Scientist: What surface does this nanobody cover? The target is a surface-adhesin protein E-like domain-containing protein from unclassified Betaproteobacteria.

Target sequence: MMVIVYESDEFTEYLDYETIKMSEDFNIFQVEEIVDFKTPKKLSSDKNYYSMRVTAQYDLQKKLRKSTSKLACSDSMGGGTVLLQDDTKSDWEEIISNSNSDKKFELLVRNKKIQNK

Starting nanobody: QVQLVESGGGLVQAGGSLRLSCAVSGRTISDFIMGWFRQAPGKEREFVAGIIVRSGSAYVADSAKGRFTISRDNAKNSVYLQMDSLKPEDTALYYCAAKDNTGWEGLFDEDEMDYWGQGTQVTVSS

Colleague: It covers a set of strands and adjoining loops. Numbering sequentially along each chain, the target offers hydrophobic Leu43 and Leu84, bordered by Lys41, Lys42, Lys47, Lys70 and Asp86. The binder meets them mainly through CDR2 and CDR3. All structures and outcomes here come from computed models and their interface scores, unconfirmed by experiment.

Scientist: What does A58S do in CDR2?

Colleague: The variant ranks about level with the start, which remains the working design. Binder Ala58 only grazes target Leu84, and serine grazes Leu83 and Leu84 without finding a hydrogen-bond partner on the target.

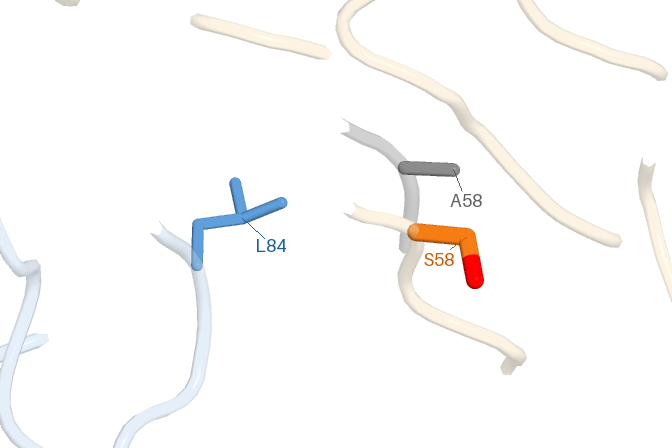
A58S beside target Leu84, with the old side chain gray, the new one orange and the target's residues blue. These views use one predicted model apiece and draw its polar contacts as dashes; the text counts only contacts that most of the models share.

Scientist: And S57G/T102S/L107P, across CDR2 and CDR3?

Colleague: It outperforms the start by a wide margin in silico and becomes the working design. Gly57 gives up serine's hydrogen bond to the target's Gln85 backbone, and position 102 has no lasting contact either way. Pro107 rests on target Leu43, where leucine reaches Leu84 too. Meanwhile, binder Ser55 gains contact with target Asp87, Tyr59 with target Leu83, and Gly106 pairs backbones with target Lys42. Flexible glycine and rigid proline may reseat the loops, but no single mutation can take the credit.

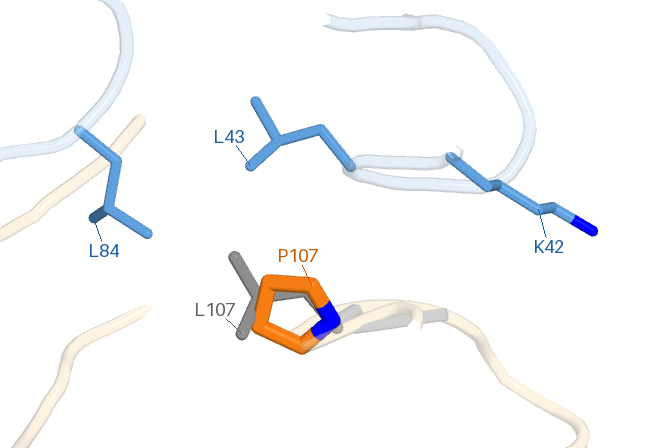
L107P with target Lys42, Leu43 and Leu84.

Scientist: How does S55Q fare in CDR2?

Colleague: It ranks far lower than the working design. Binder Ser55 hydrogen-bonds to target Asp86 and nestles against Asp87. Glutamine still touches Asp86 but bonds to target Thr88 instead, while binder Arg54 loses its contact with that threonine. The longer side chain seems to overshoot the aspartate.

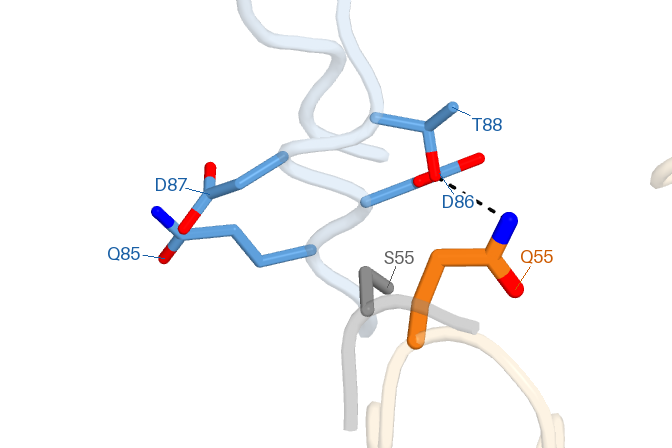
S55Q with target Gln85, Asp86, Asp87 and Thr88.

Scientist: What about W104Y in CDR3?

Colleague: That variant is inferior by the score. Binder Trp104 spreads across target Met52, Lys70, Leu71, Ala72, Leu84 and Asp86. Tyrosine keeps a backbone hydrogen bond to target Tyr49 but lies against only Met52 and Asp86. Its single ring probably covers too little of this largely nonpolar patch.

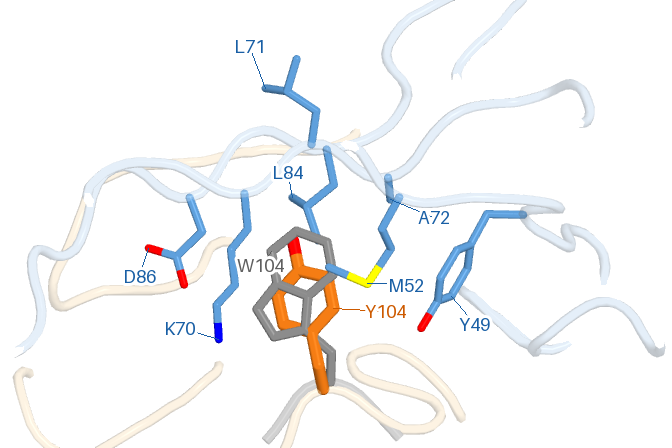
W104Y among target Tyr49, Met52, Lys70, Leu71, Ala72, Leu84 and Asp86.

Scientist: What happens with I29V in CDR1?

Colleague: The ranking is essentially unchanged, so Ile29 stays. Neither side chain makes sustained contact with the target, which may be why removing a methyl group matters little.

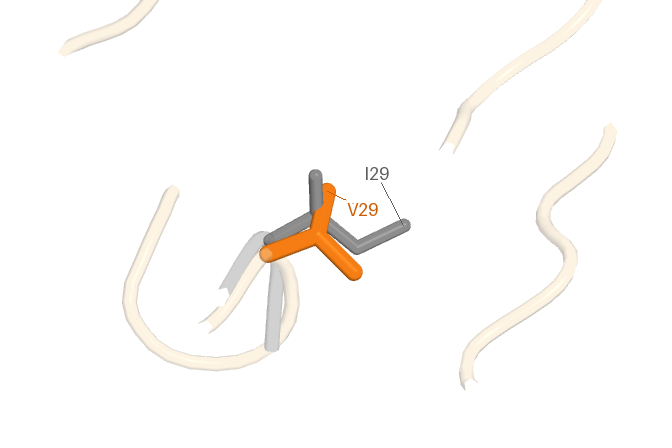
I29V, with no target residue close enough to draw.

Scientist: And I52V in CDR2?

Colleague: It underperforms the working design in silico. Both isoleucine and valine lie against target Leu84 and Asp86. Valine might fill the space less snugly, but the contacts alone don't explain the drop.

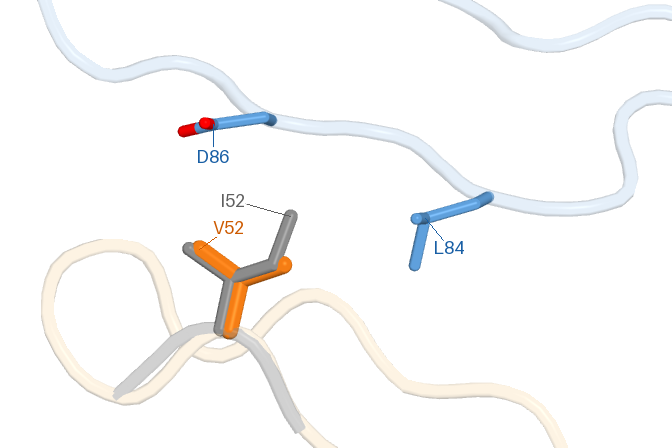
I52V beside target Leu84 and Asp86.

Scientist: How does G106E in CDR3 compare?

Colleague: It is superior by the score and joins the working design. Binder Gly106 bonds backbone to backbone with target Lys42, whereas glutamate both hydrogen-bonds to that backbone and packs against the lysine. Binder Glu105 regains a salt bridge to target Lys41 seen in the starting complex. It also takes over the backbone bond to target Tyr49 from Trp104, whose backbone now bonds to target Lys70. Binder Tyr59 loses touch with target Leu83. An acid plausibly suits this lysine-rich edge and helps settle the loop.

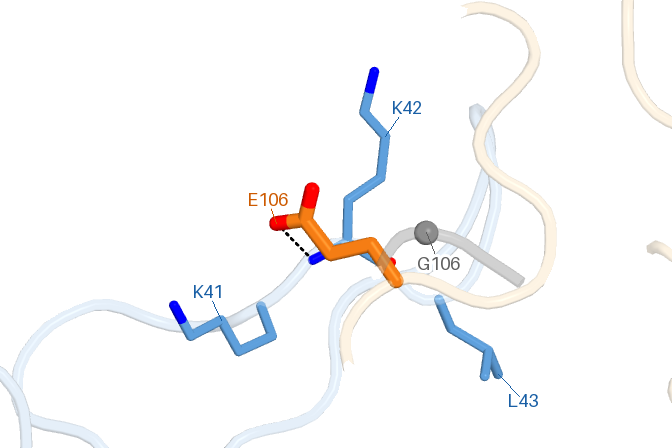
G106E with target Lys41, Lys42 and Leu43.

Scientist: What does S55K do?

Colleague: It ranks lower than the new working design. Lysine pairs backbones with target Asp87 but loses serine's hydrogen bond to Asp86. The salt bridge from binder Asp62 to target Lys47 also goes, as does Glu106's bond to target Lys42. A positive charge near the aspartates apparently cannot make up for a poorer fit.

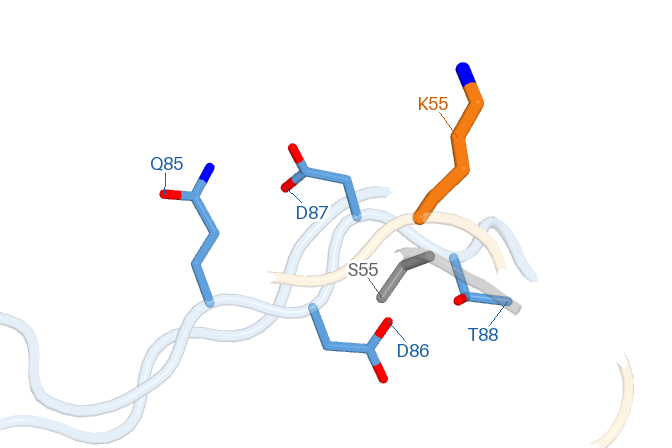
S55K with target Gln85, Asp86, Asp87 and Thr88.

Scientist: And S55N?

Colleague: This variant underperforms in silico. Asparagine preserves the hydrogen bond to target Asp86 and adds one to Thr88, yet binder Arg54 leaves that threonine and Glu106 loses its bond to target Lys42. Glutamine, lysine and asparagine are all larger than serine, which suggests that size matters here as well as hydrogen bonding.

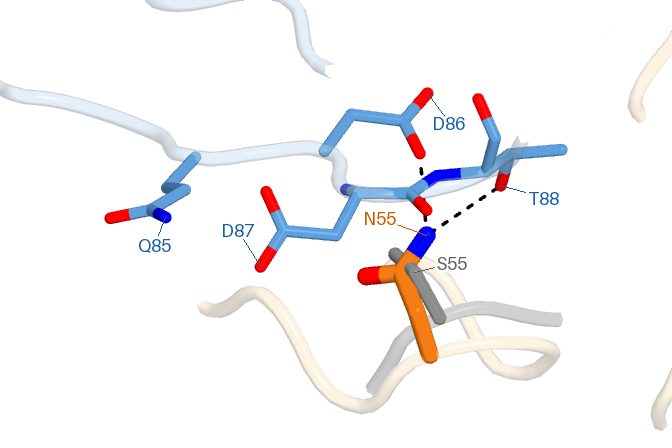
S55N beside target Gln85, Asp86, Asp87 and Thr88.

Scientist: How does I52V fare with Glu106 in the binder?

Colleague: Here it roughly ties with the working design, and Ile52 stays. Either residue again touches target Leu84 and Asp86. The cost of valine may depend on the surrounding sequence, but it offers no advantage in either setting.

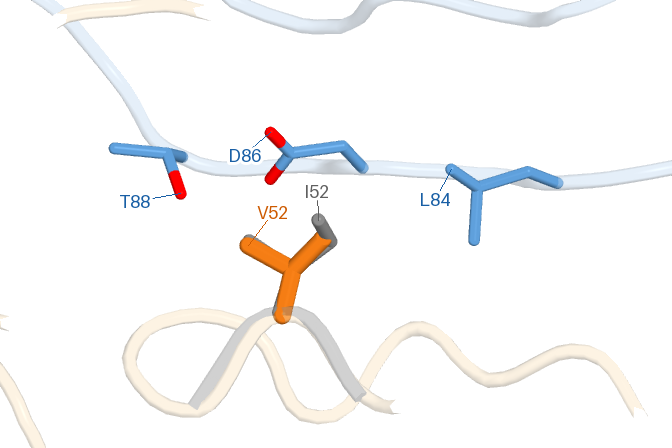
I52V with target Leu84, Asp86 and Thr88.

Scientist: What comes of E105D/E106G/P107L in CDR3?

Colleague: It is far inferior by the score. The shorter Asp105 loses the salt bridge to target Lys41 and the backbone bond to Tyr49. Gly106 holds target Lys42 through the backbone alone, and Leu107 touches target Leu43, whereas proline in the working design now reaches Leu84 too. Binder Trp104 also loses its hydrogen bonds to target Lys70 and Asp86. Both side-chain reach and loop shape may contribute.

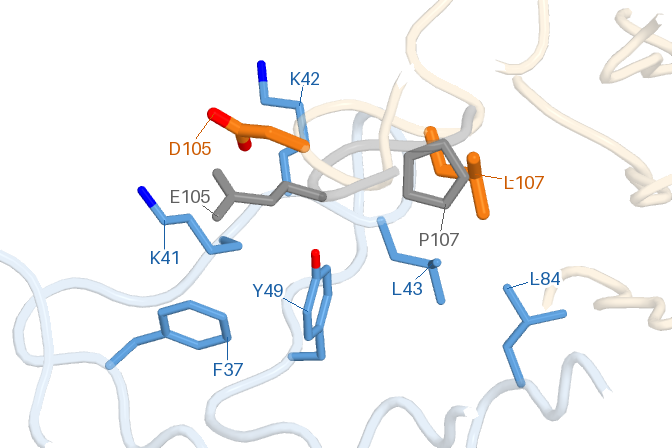
E105D/P107L with target Phe37, Lys41, Lys42, Leu43, Tyr49 and Leu84.

Scientist: And G57M/A58L/Y59V in CDR2?

Colleague: That combination ranks much lower. Met57 gains packing against target Gln85, but Leu58 has no stable contact, and Val59 scarcely reaches target Leu43 and Lys47, where tyrosine rests. Binder Ser55 lets go of target Asp86 and Asp87, while binder Lys65 comes near the like-charged target Lys47. Redistributing bulk probably unseats CDR2.

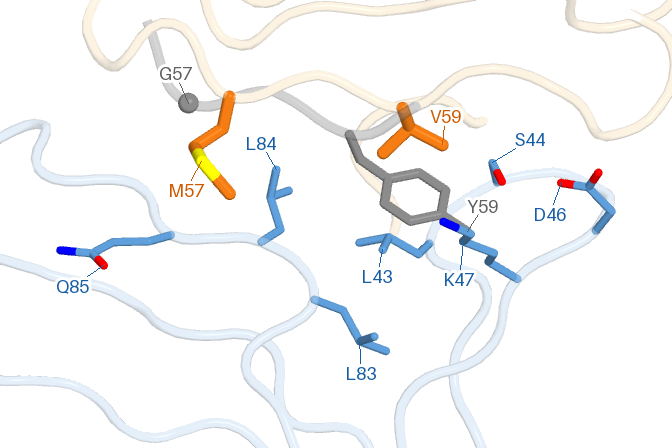
G57M/Y59V with target residues including Leu43, Lys47, Leu84 and Gln85.

Scientist: What about Y59M/G103D/P107L, spanning CDR2 and CDR3?

Colleague: In silico, it underperforms heavily. Met59 retains target Leu43 and Lys47, Leu107 retains target Leu43 and Leu84, and Asp103 loses only glycine's faint touch on target Lys70. The clearer losses are nearby: binder Trp104, Glu105 and Glu106 lose polar links to target Lys70, Lys41 and Lys42, respectively. That hints at a shifted CDR3, without showing which mutation causes it.

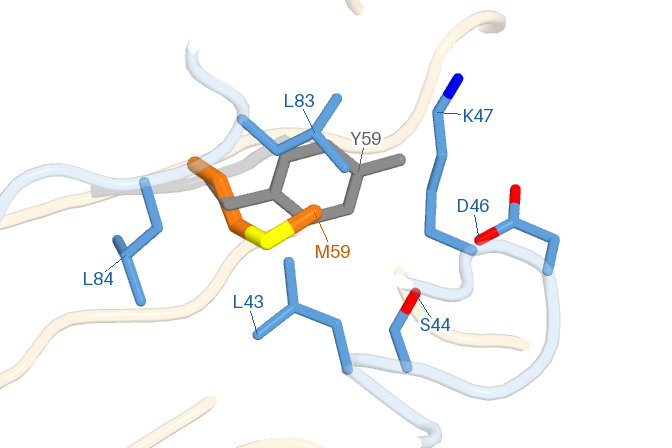
Y59M with target Leu43, Ser44, Asp46, Lys47, Leu83 and Leu84.

Scientist: How does A58P compare?

Colleague: By the score, it is inferior. Proline loses alanine's glancing contact with target Leu83 and Leu84. Binder Ser55 and Gly57 gain backbone bonds to target Asp87 and Gln85, but Ser55 releases Asp86. Since serine is tolerated at position 58, proline's backbone constraint is a likely cause.

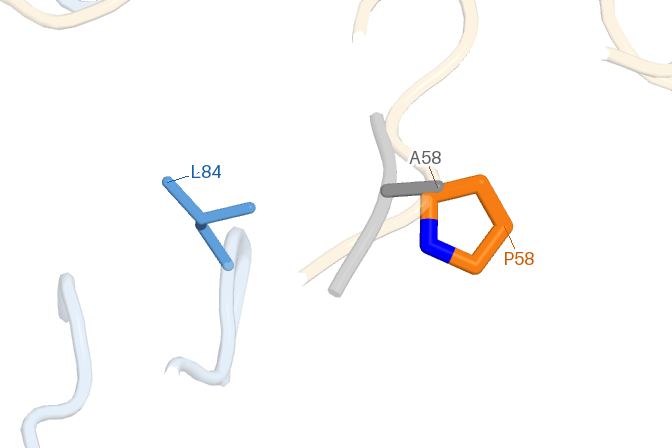
A58P beside target Leu84.

Scientist: What does W104Y/E105M/F108M do in CDR3?

Colleague: It ranks far below the working design. Tyr104 merely brushes target Lys70, and Met105 moves onto tryptophan's patch of Lys70, Ala72 and Leu84, forfeiting glutamate's salt bridge to Lys41. Met108 keeps the backbone bond to target Leu43 and contact with Leu84, but lacks phenylalanine's packing against Leu43 and Ser44. Binder Glu106 also leaves target Lys42. The loop appears to rearrange without replacing what the rings and charge supply.

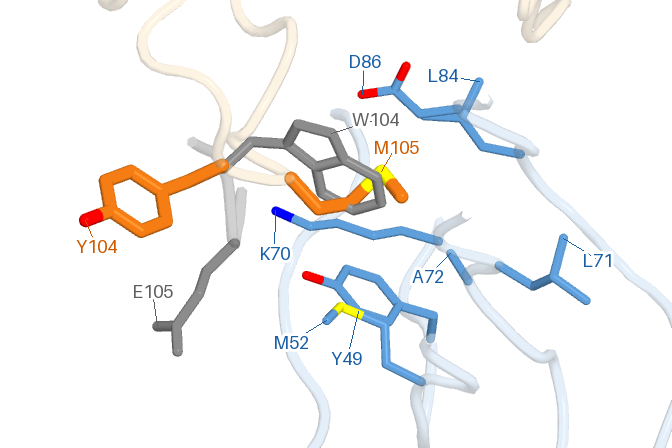
W104Y/E105M with target residues including Tyr49, Lys70, Ala72, Leu84 and Asp86.

Scientist: And Y59N/E105I/P107M?

Colleague: The variant is markedly inferior by the score. Asn59 keeps target Leu43 and bonds to the Leu83 backbone, but loses Lys47. Uncharged Ile105 cannot form the salt bridge to target Lys41, while Met107 touches the same leucines as proline. Binder Trp104 gains target Met52 but loses Leu84 and its hydrogen bonds to Lys70 and Asp86. The lost polar anchoring may outweigh the gains, though the mutations' effects can't be separated.

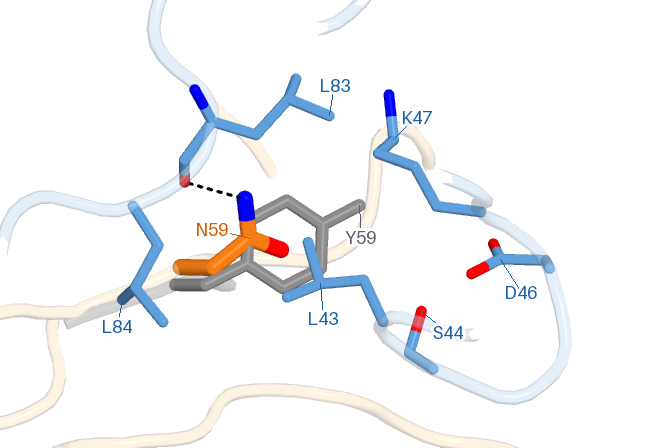
Y59N with target residues including Leu43, Lys47 and Leu83.

Scientist: How does R54P/P107I/D109G fare, across CDR2 and CDR3?

Colleague: It ranks lower. Pro54 hardly reaches target Thr88, where arginine rests, and Gly109 gives up aspartate's salt bridge to target Lys42. Ile107 keeps both target leucines and adds Tyr49 and a backbone bond to Lys42, but binder Trp104 and Glu106 lose their hydrogen bonds to the target. Extra nonpolar contact seems not to repay those losses.

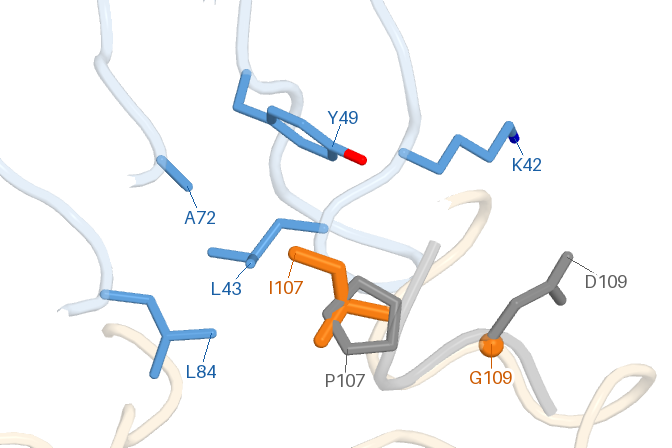
P107I/D109G with target Lys42, Leu43, Tyr49, Ala72 and Leu84.

Scientist: Which design ranks highest overall?

Colleague: The one carrying S57G/T102S/G106E/L107P. It ranks far higher than the start, and its interface is predicted with confidence.

Its sequence: QVQLVESGGGLVQAGGSLRLSCAVSGRTISDFIMGWFRQAPGKEREFVAGIIVRSGGAYVADSAKGRFTISRDNAKNSVYLQMDSLKPEDTALYYCAAKDNSGWEEPFDEDEMDYWGQGTQVTVSS

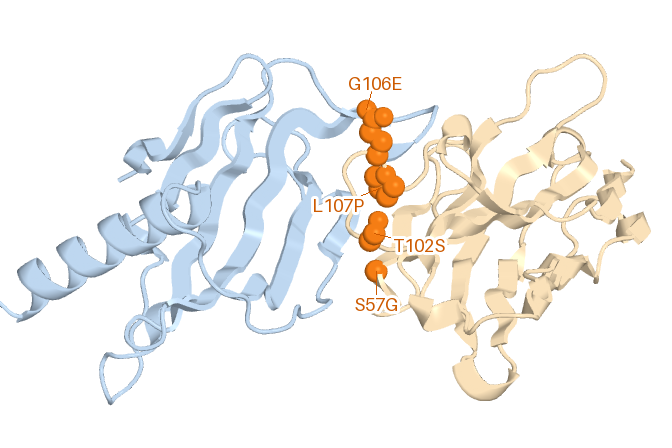
The whole final complex, with the target pale blue, the binder pale orange and side chains that differ from the start as orange spheres.

Scientist: So what does this target want from a binder?

Colleague: The predictions favor a hydrophobic center with an acidic edge. Binder Trp104 supplies a broad ring over target Lys70, Ala72, Leu84 and Asp86, while Tyr59, Pro107 and Phe108 gather around target Leu43. Binder Glu105 pairs with target Lys41, and Glu106 and Asp109 engage target Lys42. Single mutations support Trp104 and Glu106, whereas the case for the others rests on contacts and combined mutations.

In CDR2, the predictions favor a small serine at 55 facing target Asp86, isoleucine at 52 and, more tentatively, small residues at 57 and 58. They disfavor enlarging position 55, putting proline at 58 or shrinking the ring at 104, along with combinations that strip the CDR3 acids or replace Tyr59 or Pro107.